# Shaping a nanobody against a BclA C-terminal domain

A glycine, with no side chain to shield its backbone, sits in a loop at the heart of this binding site. The target is a BclA C-terminal domain-containing protein from Candidatus Borkfalkia, and the binder is a nanobody. All structures and binding outcomes here are computational estimates, and none has been measured.

Target sequence: METLTAYSTPSQVVDTGDPVVFDRTAAQTGTQITHADNSAEIQISQPGTYYAAYNGTAFPQPNASLPETNLLVFTLNGTQITGAATQHVFTTANETSAQSLSSVITVTTTPATLQVVSSGGAFGYSNTSLNIFKIG

Starting nanobody: QVQLVESGGGLVQPGRSLRLSCAASGYTGSIIGMAWYRQAPGKQRELVASIMFNDSTKYADSVKGRFTISRDNGKNTVYLQMNSLKPEDTAVYYCNVLSSGYWGQGTQVTVSS

This is the structural model for those sequences.
Amino acid sequence: METLTAYSTPSQVVDTGDPVVFDRTAAQTGTQITHADNSAEIQISQPGTYYAAYNGTAFPQPNASLPETNLLVFTLNGTQITGAATQHVFTTANETSAQSLSSVITVTTTPATLQVVSSGGAFGYSNTSLNIFKIG
Amino acid sequence: QVQLVESGGGLVQPGRSLRLSCAASGYTGSIIGMAWYRQAPGKQRELVASIMFNDSTKYADSVKGRFTISRDNGKNTVYLQMNSLKPEDTAVYYCNVLSSGYWGQGTQVTVSS
Repeated sequence: METLTAYSTPSQVVDTGDPVVFDRTAAQTGTQITHADNSAEIQISQPGTYYAAYNGTAFPQPNASLPETNLLVFTLNGTQITGAATQHVFTTANETSAQSLSSVITVTTTPATLQVVSSGGAFGYSNTSLNIFKIG
Repeated sequence: QVQLVESGGGLVQPGRSLRLSCAASGYTGSIIGMAWYRQAPGKQRELVASIMFNDSTKYADSVKGRFTISRDNGKNTVYLQMNSLKPEDTAVYYCNVLSSGYWGQGTQVTVSS
């Protein structure tokens, strides 16, 4: 059984091209999926099929030029995982968006780094979590 | 094997221009973006510019208006056009694939009379 949950409750600002940081590991089973405190990186040490699910709240920054499009994707070693994207267009300054993003991930080359990458501007993120399971 | 190859560094006089290029190879999928970082002696490595696959860009305040990052459509190649170079731009410039651990070996840029 290979599982991991990474999360961060306090808000953070993430600029375009930067990954979401997870402050803590809430749960971990096995050794093939690892995460260090205060890291945006989920490390996968063995090939296989994995399932990843992200949840979080996103919001524009006070100095944003609205409307502003937020895009959040999964990457594996810098490559976007096909179909693993979620997008929201912010039109007002006090708007928040509950986001979810999940995908089946095939890992063939290890070590592999999984990240959640933000783009479209600088956005706040809070109450974030990332769950990863090895399913085959 | 993923490889990053930088080129275009050199010695130039202040006010002149250089164009750096970096090609990433060994990828079979779409990389999300690439970046240039620089490190001067005794200083920490700092972001200079980044460009994502959707052409979203980011620049350090110290280079805005002088440097332009761009990419080659259909290739994993990024360019940094550096205009109006100043002595404080002297550094080793490194290429990086965003959200990865892949870095080039660096190319020296020296701006000196």

Numbering runs sequentially along each chain. That glycine is the target's Gly78, in a loop from Asn77 to Gln80. The site also includes a loop from Asp15 to Asp18, strand residues such as Leu71, Val73, Thr75, Gln115, Val117 and Ser119, and the adjoining Gly120.

Each variant makes one or two substitutions in the running best, which at first is the starting nanobody.

## 1. What does M52H do?

The binder's Met52, in CDR2, rests against the target's Gly17 and Ser119. Histidine here brings a large predicted loss and is discarded. No reliable binding pose emerges, perhaps because a rigid, polar ring cannot follow the surface as flexible methionine does.

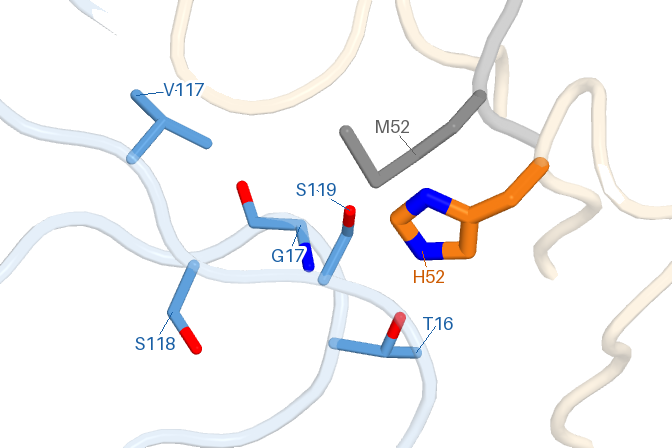
M52H near target Gly17, Val117 and Ser119, with the old side chain gray, the new one orange and target residues blue. Here and below, any dashes link polar atoms that lie close in one sampled model; the text follows the consensus of the predictions, so the two can differ.

## 2. How do L98F and S99K fare together?

In the binder's CDR3, Leu98 grazes target Gly17 and Gly78, while Ser99 hydrogen-bonds to Gln115 and pairs backbone to backbone with Gly78. The result is a large predicted loss, so neither substitution is kept. The complex cannot be modelled with confidence. Both new side chains are bigger, and either could crowd this close approach.

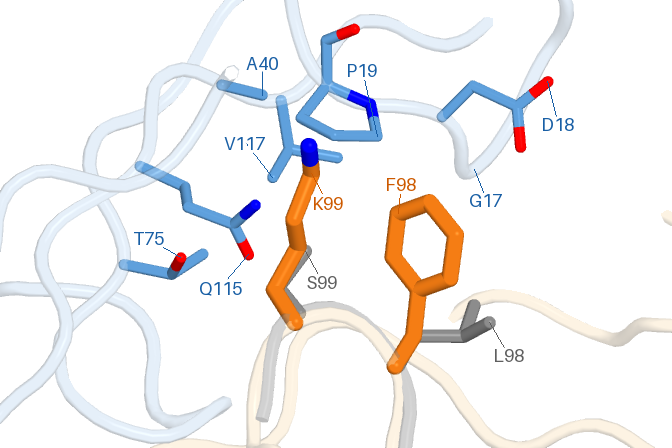
L98F and S99K, overlaid on the earlier pose, near target Gly17, Thr75 and Gln115.

## 3. What follows from L98H with Y102Q?

Both CDR3 residues make only light contact, Leu98 with target Gly17 and Gly78, and Tyr102 with target Asn77. A large predicted loss rules the pair out, and the pose becomes uncertain. Such faint contacts do not explain the result, though these residues may help shape CDR3.

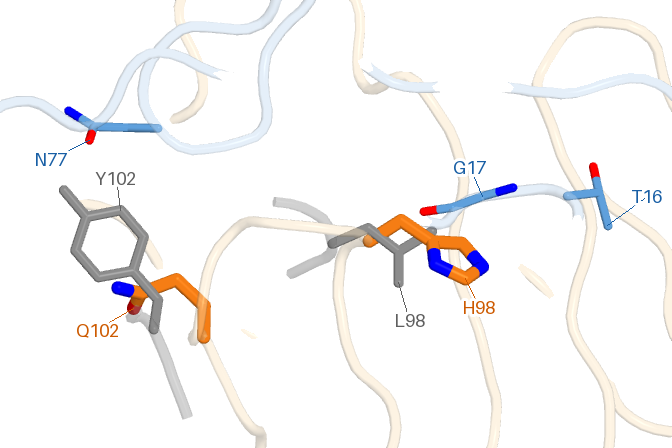
L98H and Y102Q beside target Thr16, Gly17 and Asn77.

## 4. What happens with M52W and L98F?

These substitutions put aromatic rings at binder Met52, which lies against target Gly17 and Ser119, and Leu98, which skims Gly17 and Gly78. The predicted loss is large, with no dependable pose, and the starting design stays. Space near the target's Gly17 may be tight, although Leu98 is never changed alone and its share is unknown.

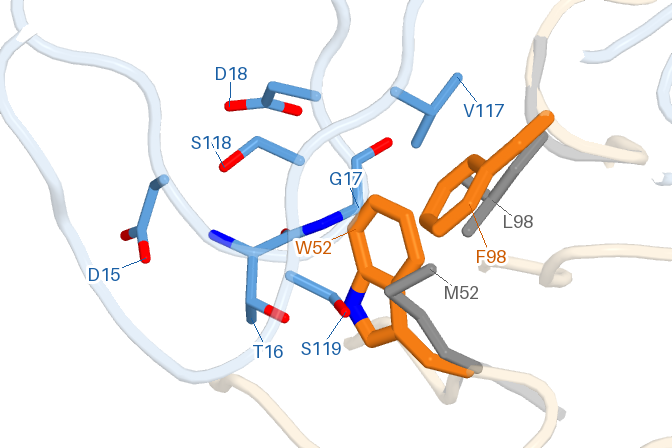
M52W and L98F, overlaid on the earlier pose, near target Gly17, Val117 and Ser119.

## 5. What comes of S30R and S56R?

The binder's Ser30, in CDR1, shares a backbone hydrogen bond with target Gln80, and Ser56, in CDR2, hydrogen-bonds to target Thr16. Predicted binding is essentially unchanged, so the arginines are not adopted.

Arg30 keeps the backbone bond and adds another hydrogen bond to Gln80. Arg56 lies against Thr16 and Gly120 and bonds to the latter's backbone. Both positions seem to have room for long side chains, but extra contacts need not bring a gain.

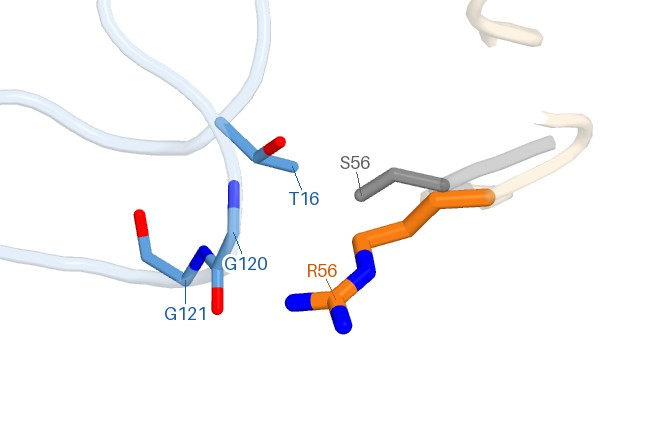
S56R beside target Thr16, Gly120 and Gly121.

## 6. What is the effect of I32D with S56K?

The binder's Ile32, in CDR1, nestles among target Thr75, Gly78, Gln80 and Val117 and bonds backbone to backbone with Gly78. Ser56 hydrogen-bonds to target Thr16. This pair is dropped after a large predicted loss that leaves no convincing pose. Aspartate is the likelier cause, since burying a charge is costly and position 56 has already accommodated arginine.

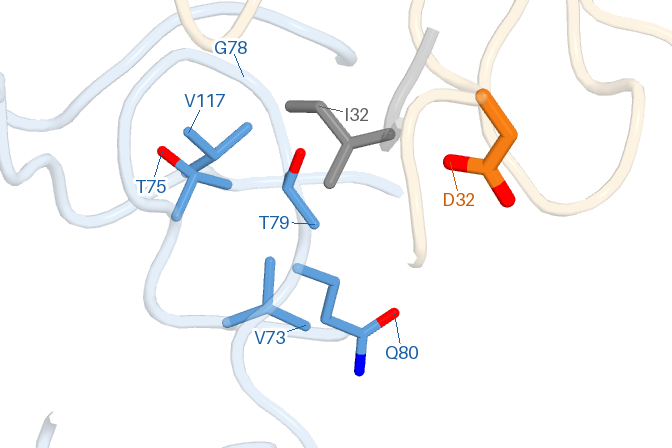
I32D, overlaid on the earlier pose, among target Thr75, Gly78, Gln80 and Val117.

## 7. How do S50N and Y102F fare?

The binder's Ser50, in CDR2, only brushes target Thr16, as Tyr102 does target Asn77. Together the substitutions give a predicted gain and become the running best.

Asn50 hydrogen-bonds to the Thr16 backbone, while Phe102 remains marginal. Elsewhere, binder Met52 now meets Thr16, and Phe53 settles on target Leu71 and Val73. Asparagine's longer reach may seat CDR2 better, though neither substitution is tested alone.

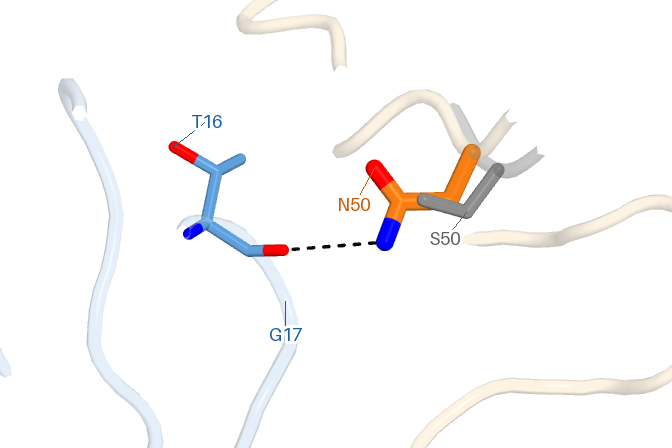
S50N beside target Thr16 and Gly17.

## 8. What do S30A and S100N do?

Binder Ser30 holds target Gln80 through a backbone bond, and Ser100, in CDR3, lightly touches target Asn77 and Gly78. The variant suffers a large predicted loss and is set aside, with no trustworthy pose. Alanine could make the same backbone bond, so the old contacts offer no clear explanation.

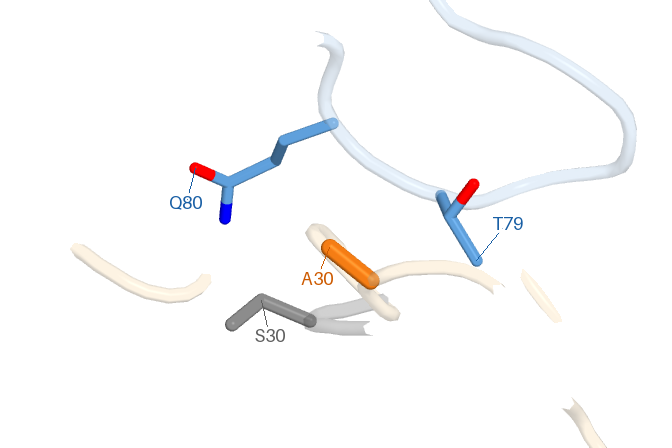
S30A, overlaid on the earlier pose, beside target Thr79 and Gln80.

## 9. What about S30K alone?

The binder's Ser30 again starts from its backbone bond to target Gln80. Lysine yields a predicted gain and joins the running best. The same bond persists and no new contact stands out, so the cause is unclear. Lysine's long side chain may help by lying alongside Gln80.

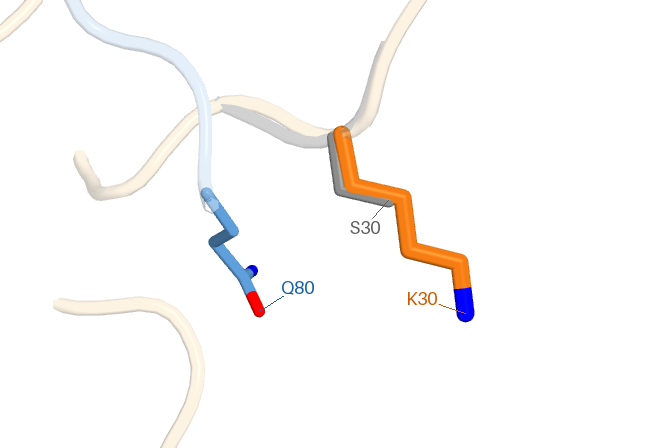
S30K beside target Gln80.

## 10. What follows from F53Q and S56L?

In the running best, CDR2's Phe53 covers target Leu71, Val73 and Gln80, and Ser56 now bonds to the backbone of target Gly120. The predicted loss is large, and both substitutions are rejected.

Gln53 finds no stable contact, and Leu56 leans on Thr16 without a hydrogen bond. The binder's Ile31 also loses a backbone bond to Gln80. Taking the ring off a hydrophobic patch probably hurts, but Leu56 may contribute.

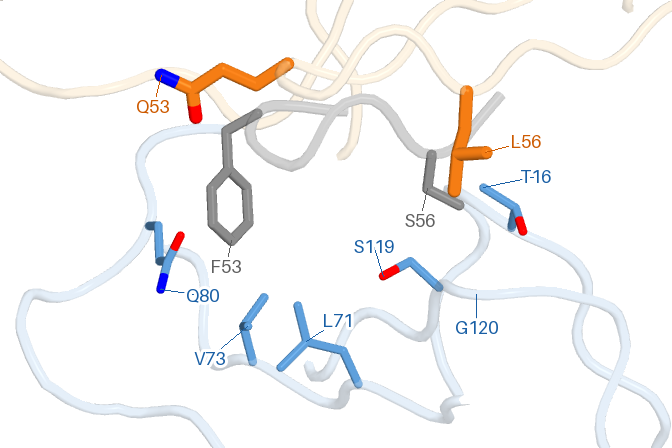
F53Q and S56L near target Thr16, Leu71, Val73, Gln80 and Gly120.

## 11. What happens with Y27F and S56N?

The binder's Tyr27, in CDR1, now rests on target Thr79, and Ser56 bonds to the target's Gly120 backbone. A predicted gain makes this variant the running best.

Phe27 only skims Asn77 and Thr79, while Asn56 hydrogen-bonds to Ser119. Binder Ile32 trades contact with Val73 for Thr79 and Val117, and Met52 and Ser99 each shed a packing contact. The new bond or this resettling may account for the gain, which belongs to the pair.

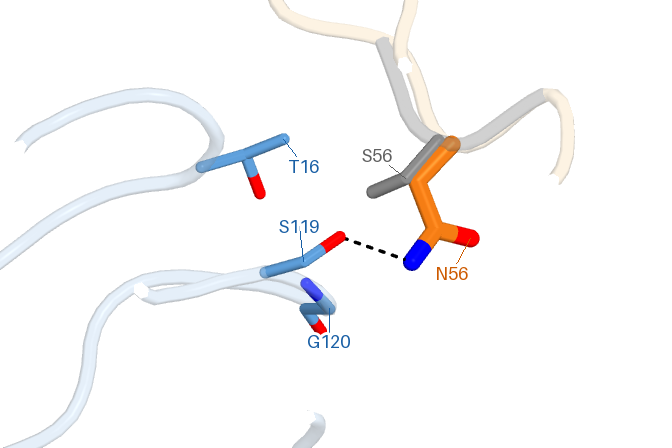
S56N beside target Thr16, Ser119 and Gly120.

## 12. What does K58H do?

At the end of CDR2, binder Lys58 lies along target Asp15 and Thr16, bonds to the Thr16 backbone and forms a salt bridge with Asp18. Histidine produces a predicted loss and is not retained. It keeps only the Asp15 contact, probably because it is too short and too seldom charged to replace lysine.

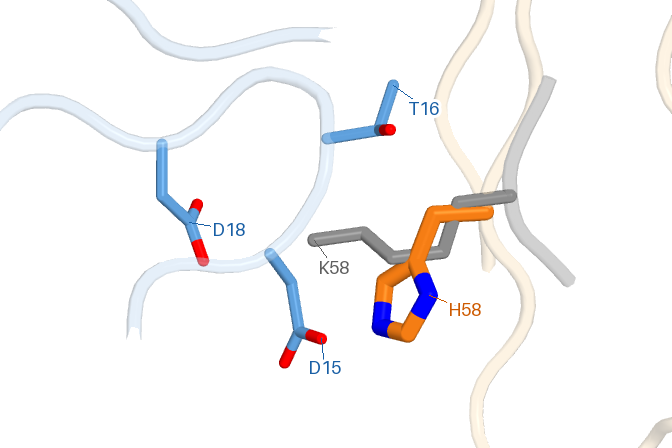
K58H near target Asp15, Thr16 and Asp18.

## 13. How does I31Y fare?

The binder's Ile31, in CDR1, uses its backbone to hydrogen-bond to target Gln80. With tyrosine comes a large predicted loss, so isoleucine stays. No credible pose is found. The backbone contact alone does not explain this, but a bulky ring might distort CDR1 next to Ile32.

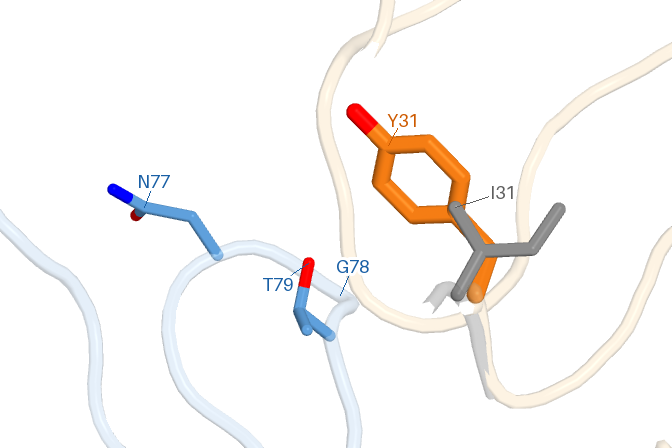
I31Y near target Asn77, Gly78 and Thr79.

## 14. What comes of N56D with S100A?

Binder Asn56 hydrogen-bonds to target Ser119, and Ser100 grazes target Asn77 and Gly78. The pair shows a large predicted loss and goes no further.

Asp56 bonds to Thr16 and the Gly120 backbone instead, while Ala100 has only a faint contact with target Glu41. In CDR1, Ile31 loses its Gln80 bond and Ile32 its packing against Gly78 and Thr79. The binder appears to shift, perhaps because a negative charge sits poorly near the target's acidic loop, or because Ser100 supports CDR3.

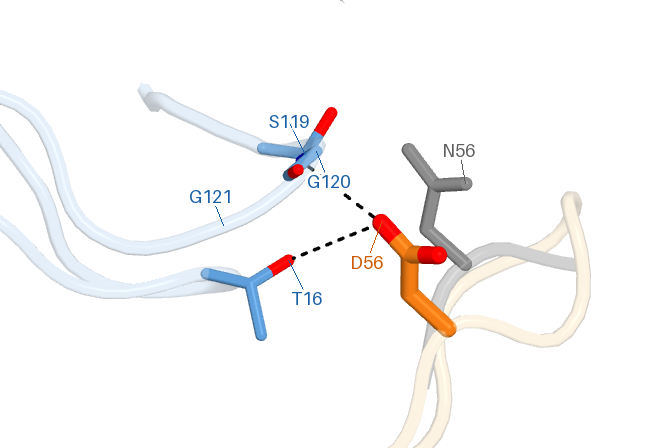
N56D near target Thr16, Ser119 and Gly120.

## 15. What is the effect of K58M?

Binder Lys58 contacts target Asp15, the Thr16 backbone and the charge of Asp18. Methionine causes a large predicted loss, and lysine remains. Met58 touches only Asp15, and binder Phe53 slips off target Val73. Since methionine is long and flexible too, the missing charged, hydrogen-bonding tip is the likely reason.

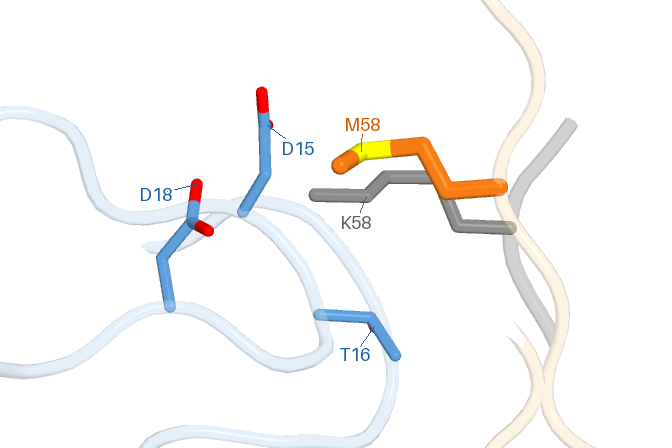
K58M near target Asp15, Thr16 and Asp18.

## 16. What happens with I32L and N54G?

Binder Ile32 fits among target Thr75, Gly78, Thr79, Gln80 and Val117, with a backbone bond to Gly78. Asn54, in CDR2, brushes target Leu71 and Ser119. The outcome is a large predicted loss without a well-defined pose, and the running best stands. Leucine's different branching may spoil the fit, or glycine may loosen CDR2.

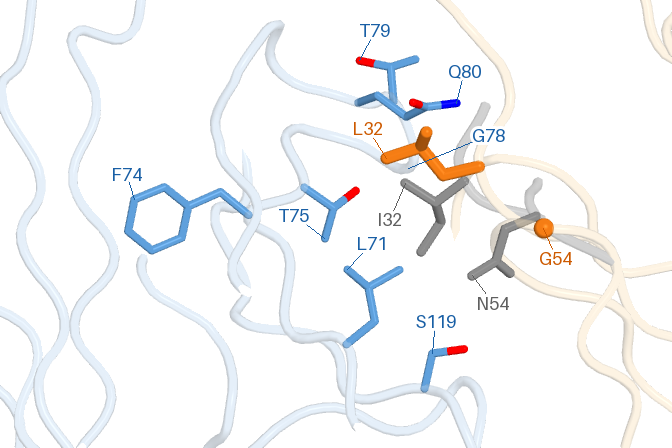
I32L and N54G, overlaid on the earlier pose, near target Leu71, Thr75, Gly78, Gln80 and Ser119.

## The overall best

Variant 11 is the best design, carrying Y27F, S30K, S50N, S56N and Y102F. It shows a large predicted gain over the start, and its interface is modelled with confidence.

Final nanobody: QVQLVESGGGLVQPGRSLRLSCAASGFTGKIIGMAWYRQAPGKQRELVANIMFNDNTKYADSVKGRFTISRDNGKNTVYLQMNSLKPEDTAVYYCNVLSSGFWGQGTQVTVSS

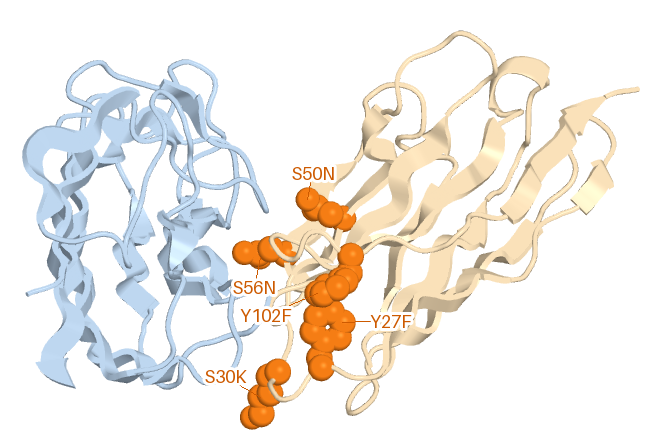
The final complex, with the target pale blue, the binder pale orange and side chains that differ from the start as orange spheres.

## What this target wants

The predictions favor a binder whose backbone grips the target's loop from Asn77 to Gln80. Binder Ile32 and Ser99 bond to Gly78, and Lys30 and Ile31 to Gln80. Lysine is preferred to serine at position 30 and lies against Gln80 in the final model. Small, polar Ser99 also bonds to target Gln115.

The favored packing residues are branched Ile32 against target Thr75 and Val117, flexible Met52 against Gly17 and Ser119, and aromatic Phe53 over Leu71 and Val73.

At the target's acidic loop, the predictions favor a long, positive side chain at position 58, where lysine reaches Asp18 and the Thr16 backbone. Neutral amides suit positions 50 and 56, bonding to target Thr16 and Ser119, though each arrives together with a change from tyrosine to phenylalanine.

The clearest things to avoid are histidine at 52, tyrosine at 31 and removing the charge at 58. Evidence from paired substitutions also argues, less firmly, against replacing Ile32, Phe53 or Ser100, putting aspartate at 56, and adding bulk at 52, 98 or 99.